# Nanobody variants against a tail assembly chaperone

Target, tail assembly chaperone: MTFEVPASQASIKQNQFEFKIPGERKGRSLPKMEFLPLGIRNRMAQAAKPLQAAEEAGRKPSDDELEAMGQVQLDLLERYSPGVTDALDETQLSALLVAWQEASGISVGE

Starting binder, a nanobody numbered sequentially: QVQLVESGGGLVQAGGSLRLSCAASGSISSLYVTGWYRQAPGKQRELVAAIFYSGKIHYADSVKGRFTLSRDNAKNTVYLQMNSLKPEDTAVYYCNVSFMSNYWGQGTQVTVSS

The predicted pose of the binder on its target:
């Protein structure tokens, strides 16, 4: 006997964020951030803690702290949209992350 | 690559006001840290005010109640309204946007005379 986990709300089209990469004919989609798996949300939260601590201390975040958060976000984009981090430059990836956050209605790492 | 252009610095008498602007070539609204730092001669660069990606704003204790950080996402611009300026606020003010890399503006001089 095998327990079947119920389908995620993430699979519903209304819970998807849709976007297009320049030069591609078909669009791509990602789950809105509130529907990300708990393990991913926890990784985002852990990477955000040093950035929050830097703010509270009035210090600039270190390059390592910024890279750790950025790597989690890039891993996330690749998980749901393979090849995207090879197709876009840093400014385009930043714009994509901002649009995804705005479409989701919550902050990543909360 | 993000390019940052600062403006609004200058010479002002103590008690006066200035408004600094930082225009970005890319989106700055939801990155890790977006804000202003300053560096006086012989001192380390210090945080003045910043917005984290969660939207929370942090101010250095020395400027709380006098300075206000804001942004206009439609213009990709971050502002620092500086009121009740003191000679101790004299510094070069730098706009900073942090993602995986740190991006800095060229700096704008603020000089507060007695």
């Amino acid at each position: 006997m095998t327990f079947e986990v119920p389908a995620s709300q993430a699979s519903i089209k209304q819970n998807q964020f849709e976007f297009k990469i320049p030069g591609e004919r078909k669009g791509r989609s990602l789950p809105k951030m509130e529907f990300l798996p708990l393990g991913i949300r926890n990784r985002m939260a852990q990477a955000a803690k040093p950035l929050q601590a830097a703010e509270e201390a009035g210090r600039k975040p270190s390059d390592d702290e910024l890279e750790a958060m950025g790597q989690v976000q890039l891993d996330l984009l690749e998980r749901y949209s393979p090849g995207v981090t090879d197709a876009l430059d840093e400014t385009q990836l930043s714009a994509l992350l901002v649009a995804w956050q705005e479409a989701s209605g919550i902050s990543v790492g909360e | 690559q993000v390019q940052l252009v600062e403006s609004g610095g200058g010479l002002v008498q103590a008690g006066g006001s200035l408004r600094l602007s930082c225009a970005a070539s890319g989106s700055i609204s939801s990155l890790y840290v977006t804000g202003w730092y300053r560096q006086a001669p012989g001192k380390q660069r210090e945080l003045v005010a910043a917005i984290f990606y969660s939207g929370k704003i942090h101010y250095a204790d020395s400027v709380k109640g006098r300075f206000t950080l804001s942004r206009d996402n439609a213009k990709n611009t971050v502002y620092l309204q500086m009121n009740s300026l003191k000679p101790e606020d004299t510094a070069v003010y730098y706009c900073n946007v942090s993602f995986m890399s740190n991006y800095w503006g060229q700096g704008t001089q603020v000089t507060v005379s007695s």

All structures and binding effects described here are computed, and none is measured.

1. The binder receives Y53L in CDR2 and F99R and M100F in CDR3. Y53 contacts target V108 and hydrogen-bonds to its backbone, F99 rests on target E90, S94 and L97, and M100 on G70 and L74. Relative to the starting sequence, the predicted binding outcome is a gain. L53 only grazes target E55, R99 hydrogen-bonds to Q73, and F100 covers G70, L74, E90 and L97. The new ring may take over the surface that F99 vacates, although no change is tested alone. All three enter the parent sequence.

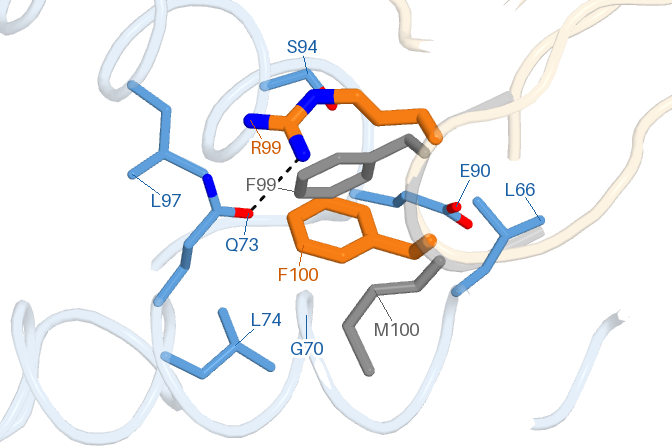
M100F and F99R near target G70, Q73, E90 and L97, with old side chains gray, new ones orange and target residues blue. The close-ups each come from a single predicted structure, whose polar contacts are dashed; the text counts only contacts that most of the models share.

2. S54N in CDR2 accompanies F100K and N102Y in CDR3. Binder S54 hydrogen-bonds to target E55, F100 covers the patch around L97, and N102 lies against K60 while bonding to D63 and the P61 backbone. Together, the changes give a predicted affinity that is severely compromised. No reliable complex emerges. Burying a charged lysine and displacing the asparagine's hydrogen bonds could each contribute.

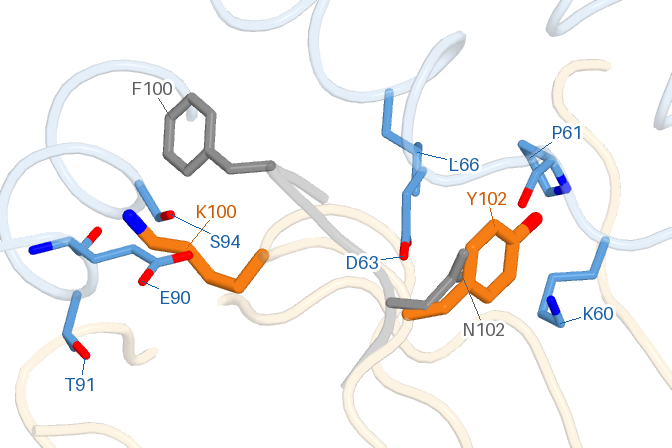
N102Y and F100K overlaid on the parent pose, near target K60, D63 and E90.

3. S30D changes a CDR1 serine at the fringe of target V98, and Y103L a CDR3 tyrosine that both packs against and hydrogen-bonds to target E90. Evaluated against the parent sequence, this variant is predicted to bind far worse. Its placement on the target is uncertain. Leucine cannot supply the tyrosine's hydrogen bond, and aspartate adds negative charge near an acidic stretch of the target, so either may be responsible.

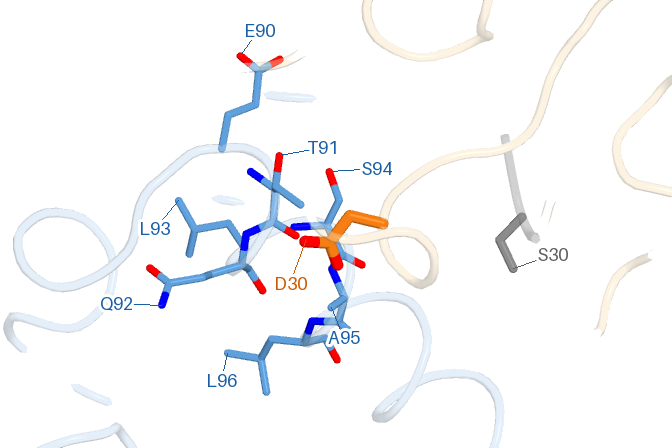
S30D overlaid on the parent pose, beside target residues E90 to L96.

4. V33A shortens a binder CDR1 side chain that rests on P61, in a target loop. If it is introduced, the computed verdict for binding is strong impairment. No dependable pose is obtained, leaving no contacts to explain the result. This parent may rely on the valine to seat the proline, and it retains V33.

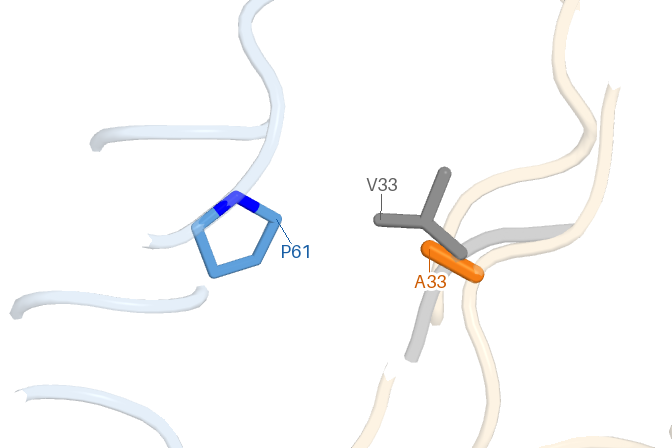
V33A overlaid on the parent pose, beside target P61.

5. The next variant pairs H58Y in CDR2 with S101R in CDR3. Binder H58 lies against target G58, while S101 makes only marginal contact with target D63 and L66. The predicted verdict is stabilizing for binding. Y58 keeps the glycine contact and hydrogen-bonds to the backbone of target E55 and E56, and R101 forms a salt bridge with E67. Both longer side chains plausibly reach partners that the shorter ones miss, though their contributions cannot be separated. Both join the parent sequence.

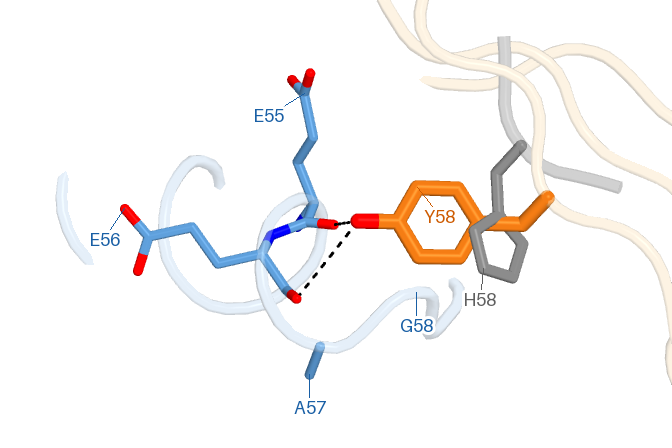
H58Y beside target E55, E56, A57 and G58.

6. Y58K and R101Y replace the same two binder residues, the tyrosine bonded to target E55 and E56 and the arginine paired with E67. With the parent sequence as the point of comparison, the expected binding outcome is a large loss. The variant has no well-defined pose. Tyrosine cannot form the salt bridge, and a flexible lysine probably substitutes poorly for a rigid ring, even near acidic residues.

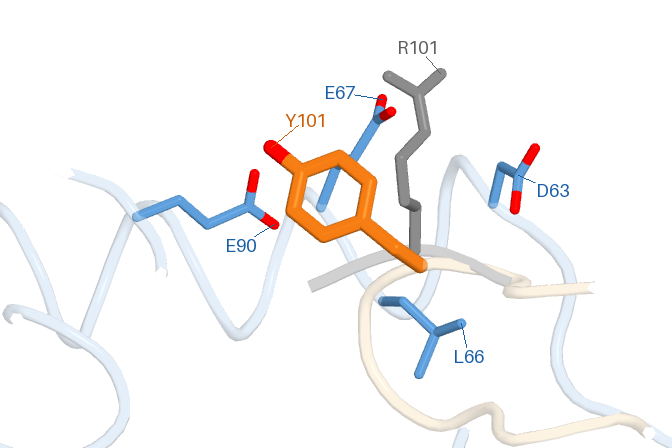
R101Y overlaid on the parent pose, near target D63, L66, E67 and E90.

7. S29E in CDR1 is combined with Y58S. Binder S29 just brushes target E102, and Y58 holds the E55 to G58 turn. Introduced into the binder, the pair gives a modelled affinity that is greatly reduced. The nanobody adopts a different pose, in which S58 contacts and hydrogen-bonds to target T91 and E29 has no stable partner. Serine may be too short to hold the original site, and glutamate may be repelled by E102.

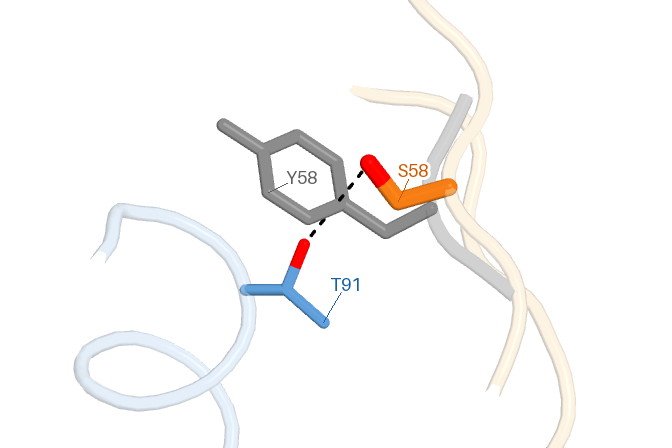
Y58S near target T91, with the parent binder overlaid on the variant's pose.

8. Y32F removes the hydroxyl from a binder CDR1 ring lying on target L51 and L66, while N102Q lengthens the asparagine bonded to target P61 and D63. Compared with the parent sequence, the variant's predicted binding is much worse. F32 adds contact with M69, and Q102 touches K60 and L66 but forms none of the asparagine's hydrogen bonds. Binder Y58 also loses its bond to E55. An extra methylene likely misplaces the amide, but Y32F may share the cost.

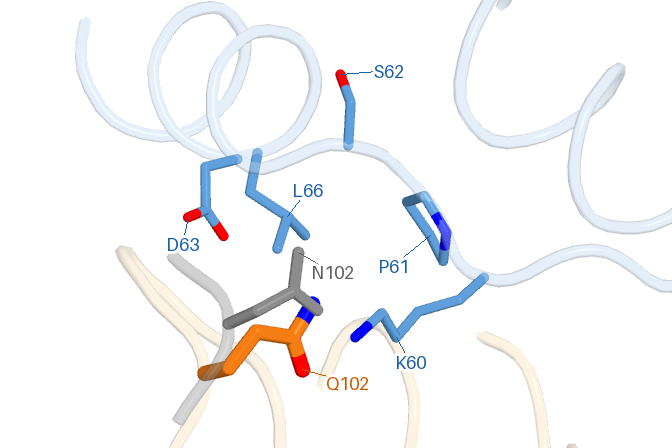
N102Q beside target K60, P61, S62, D63 and L66.

9. F100Y adds a hydroxyl to the CDR3 ring that, in this parent, contacts target G70, E90, S94 and L97 and shares a backbone hydrogen bond with E67. With this change, the modelled verdict for binding is marked impairment. Y100 keeps only the G70 and E90 contacts. The pocket appears to suit a nonpolar ring, with little room or compensation for a polar tip.

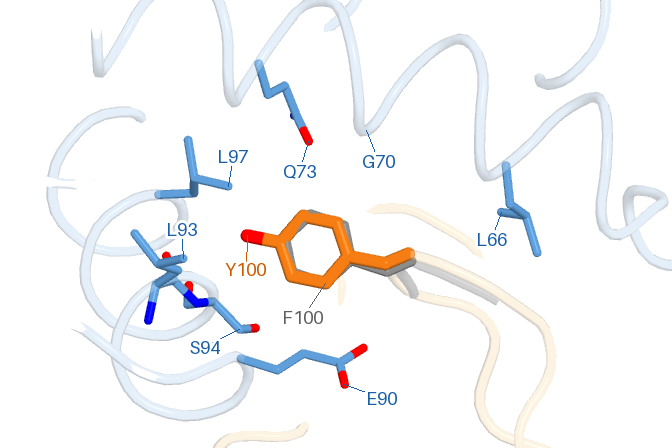
F100Y among target G70, Q73, E90, S94 and L97.

10. V33A is tested again, now in a parent carrying Y58 and R101, where binder V33 still rests on target P61. The computed verdict is stabilizing for binding. A33 keeps the proline contact, binder S98 gains one too, Y58 packs against target E55, and the S54 backbone bonds to E55. The smaller residue may let the surfaces settle closer once other contacts secure the pose, which would reconcile this result with variant 4. A33 is carried forward.

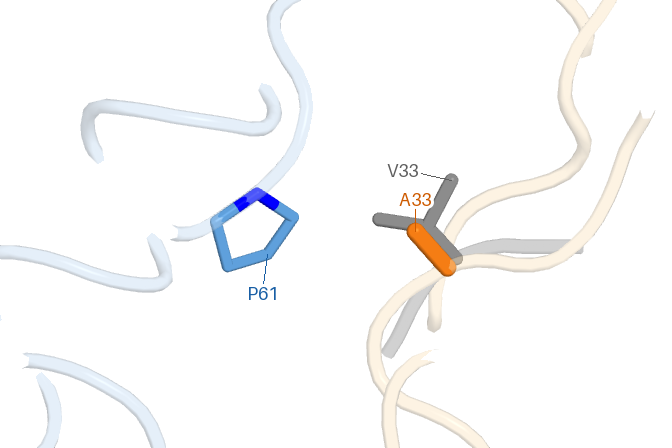
V33A beside target P61.

11. Y32F, F52W and N102S alter one residue in each CDR. Binder Y32 lies on target L51 and L66, F52 on E55, G58 and R59, and N102 on the K60 to D63 stretch. Against the parent sequence, the predicted binding outcome is a heavy loss. F32 packs as before, W52 loses R59, and S102 keeps only a backbone bond to D63. Binder A33 also leaves P61. A bulkier ring and a shorter polar residue may together loosen the hold on the target loop.

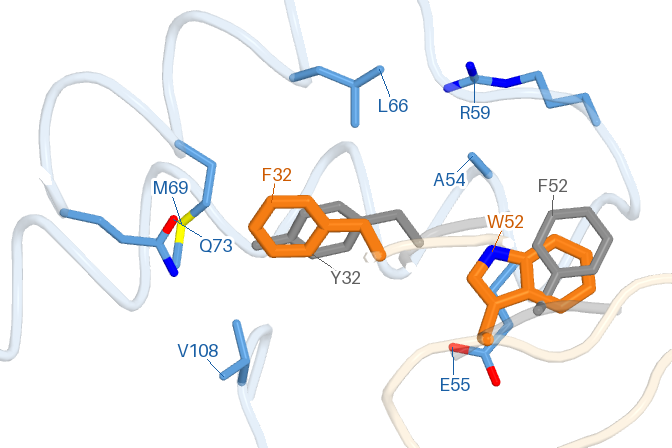
F52W and Y32F near target E55, R59, L66, M69 and Q73.

12. Y32F is now made alone, at the binder ring that contacts target L51 and L66. It gives a predicted affinity that is compromised. F32 retains both leucine contacts, yet binder Y58 loses its packing on E55 and its bonds to the E55 and E56 backbone. The local contacts do not explain this distant effect. The hydroxyl may help orient the binder, and Y32 stays.

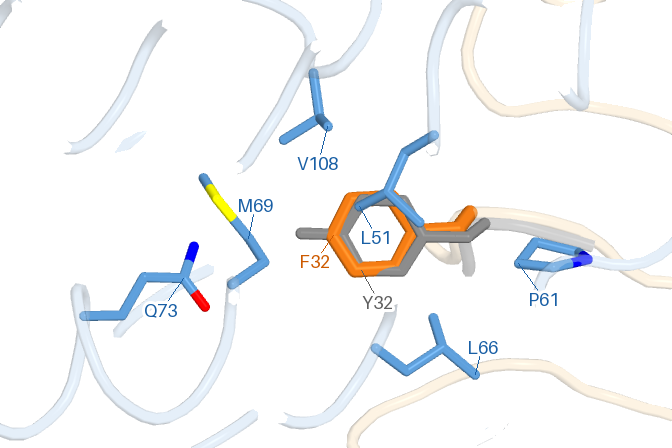
Y32F near target L51, L66, M69 and Q73.

13. L31Y and T34M change two binder CDR1 residues, neither in sustained contact with the target. Assessed against the parent sequence, the variant is predicted to bind better. Neither new residue forms a stable target contact. Binder R99 regains a hydrogen bond to Q73, while the S54 backbone bond and Y58 packing at E55 disappear. The contacts offer no clear explanation, though an indirect effect on the shape of CDR1 is possible. Both changes are kept.

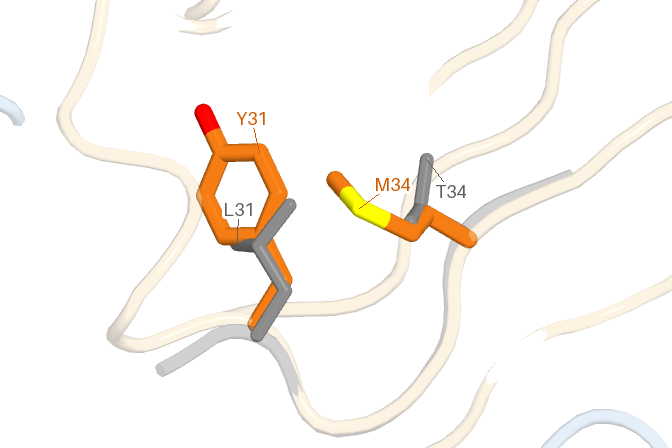
L31Y and T34M, with no target residue close enough to be drawn.

14. Y32E places an acid where the binder tyrosine packs on target L51 and L66 and, in this parent, hydrogen-bonds to Q73. If it is introduced, the expected verdict for binding is severe impairment. E32 still touches both leucines but lacks the Q73 bond, and binder F100 gains a backbone bond to E67. Holding a carboxylate against nonpolar side chains probably carries a high desolvation cost.

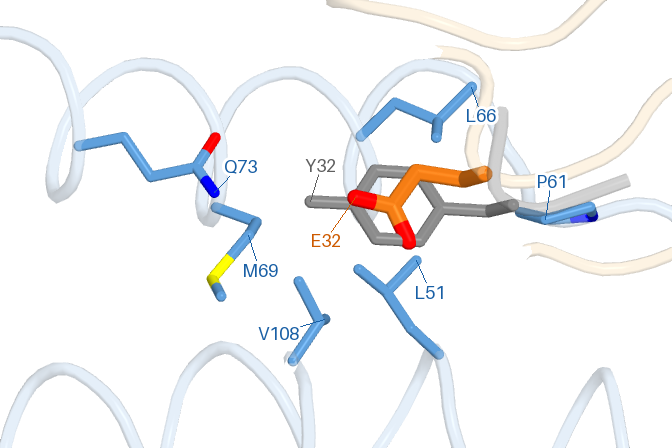
Y32E near target L51, L66, M69 and Q73.

15. S98V enlarges a binder CDR3 serine that sits against target P61 and L66. The modelled verdict is strongly destabilizing for binding. No credible pose results. Although the neighbors are nonpolar, the space may be too tight for a branched side chain, or valine may distort the base of CDR3.

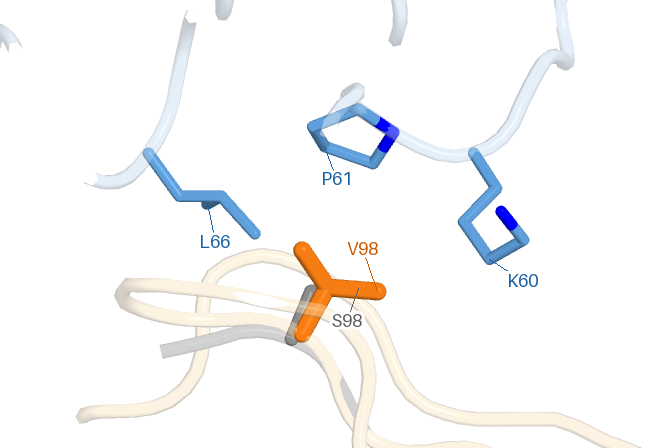
S98V overlaid on the parent pose, near target K60, P61 and L66.

16. Y32F is combined with N102Y. Binder Y32 contacts target L51, L66 and Q73, and N102 lies on K60 with bonds to P61 and D63. Relative to the parent sequence, the computed binding outcome is a large loss. F32 gains M69 but loses the Q73 bond. Y102 spreads over K60, P61, S62 and L66 and bonds to the P61 and S62 backbone, but gives up D63, while binder A33 and S98 both leave P61. The ring may wedge the loop away, adding to the cost of Y32F.

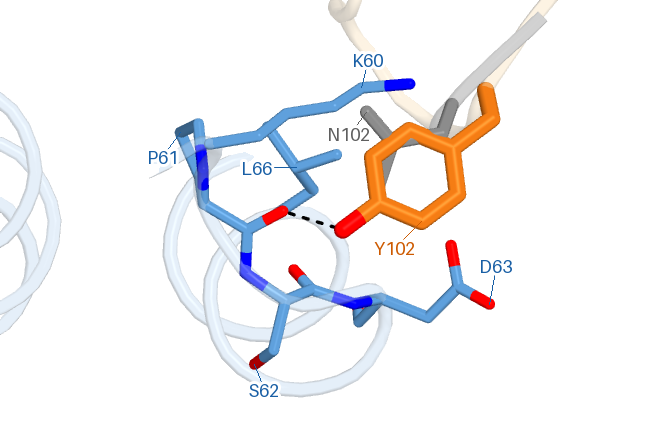
N102Y beside target K60, P61, S62, D63 and L66.

The best design overall is variant 13, carrying L31Y, V33A, T34M, Y53L, H58Y, F99R, M100F and S101R. It is predicted to bind far better than the starting nanobody, with moderate confidence in the modelled interface.

Final binder: QVQLVESGGGLVQAGGSLRLSCAASGSISSYYAMGWYRQAPGKQRELVAAIFLSGKIYYADSVKGRFTLSRDNAKNTVYLQMNSLKPEDTAVYYCNVSRFRNYWGQGTQVTVSS

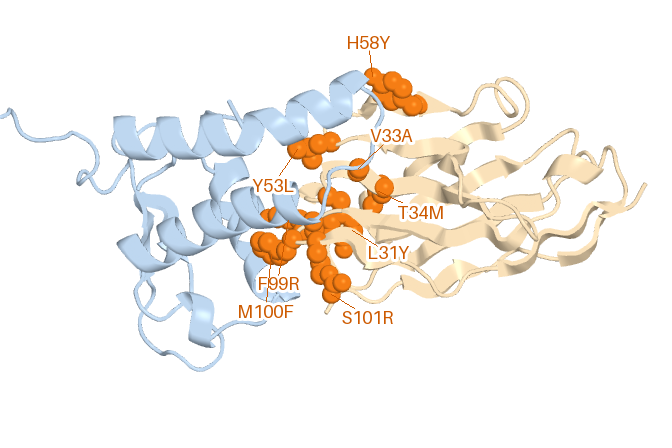
The final complex, with the target pale blue, the binder pale orange and side chains that differ from the start as orange spheres.

On the target's helices, the predictions favor tyrosine at binder position 32, over L51 and L66 and within reach of Q73, and phenylalanine at 100, against G70, E90 and L97. Binder R99 and Y103 supply hydrogen bonds to Q73 and E90. R101 belongs to a favorable pair of changes, but its salt bridge is not among the final contacts.

Around the target's E55 to D63 segment, the predictions favor binder F52 and Y58 as aromatic contacts, S54 as a partner for E55, and N102 as a short amide bonded to P61 and D63. These preferences rest on combined changes. Framework Y37 and W104 pack against target K60. Beside P61, small residues are preferred: serine at 98 and alanine at 33, the latter only in the background containing Y58 and R101.

The clearest changes to avoid, according to the predictions, are removing the hydroxyl or adding an acid at binder 32, adding a hydroxyl at 100, and placing valine at 98. Every variant that replaces N102 or Y58 is also predicted to bind far worse, even when the replacement makes new contacts.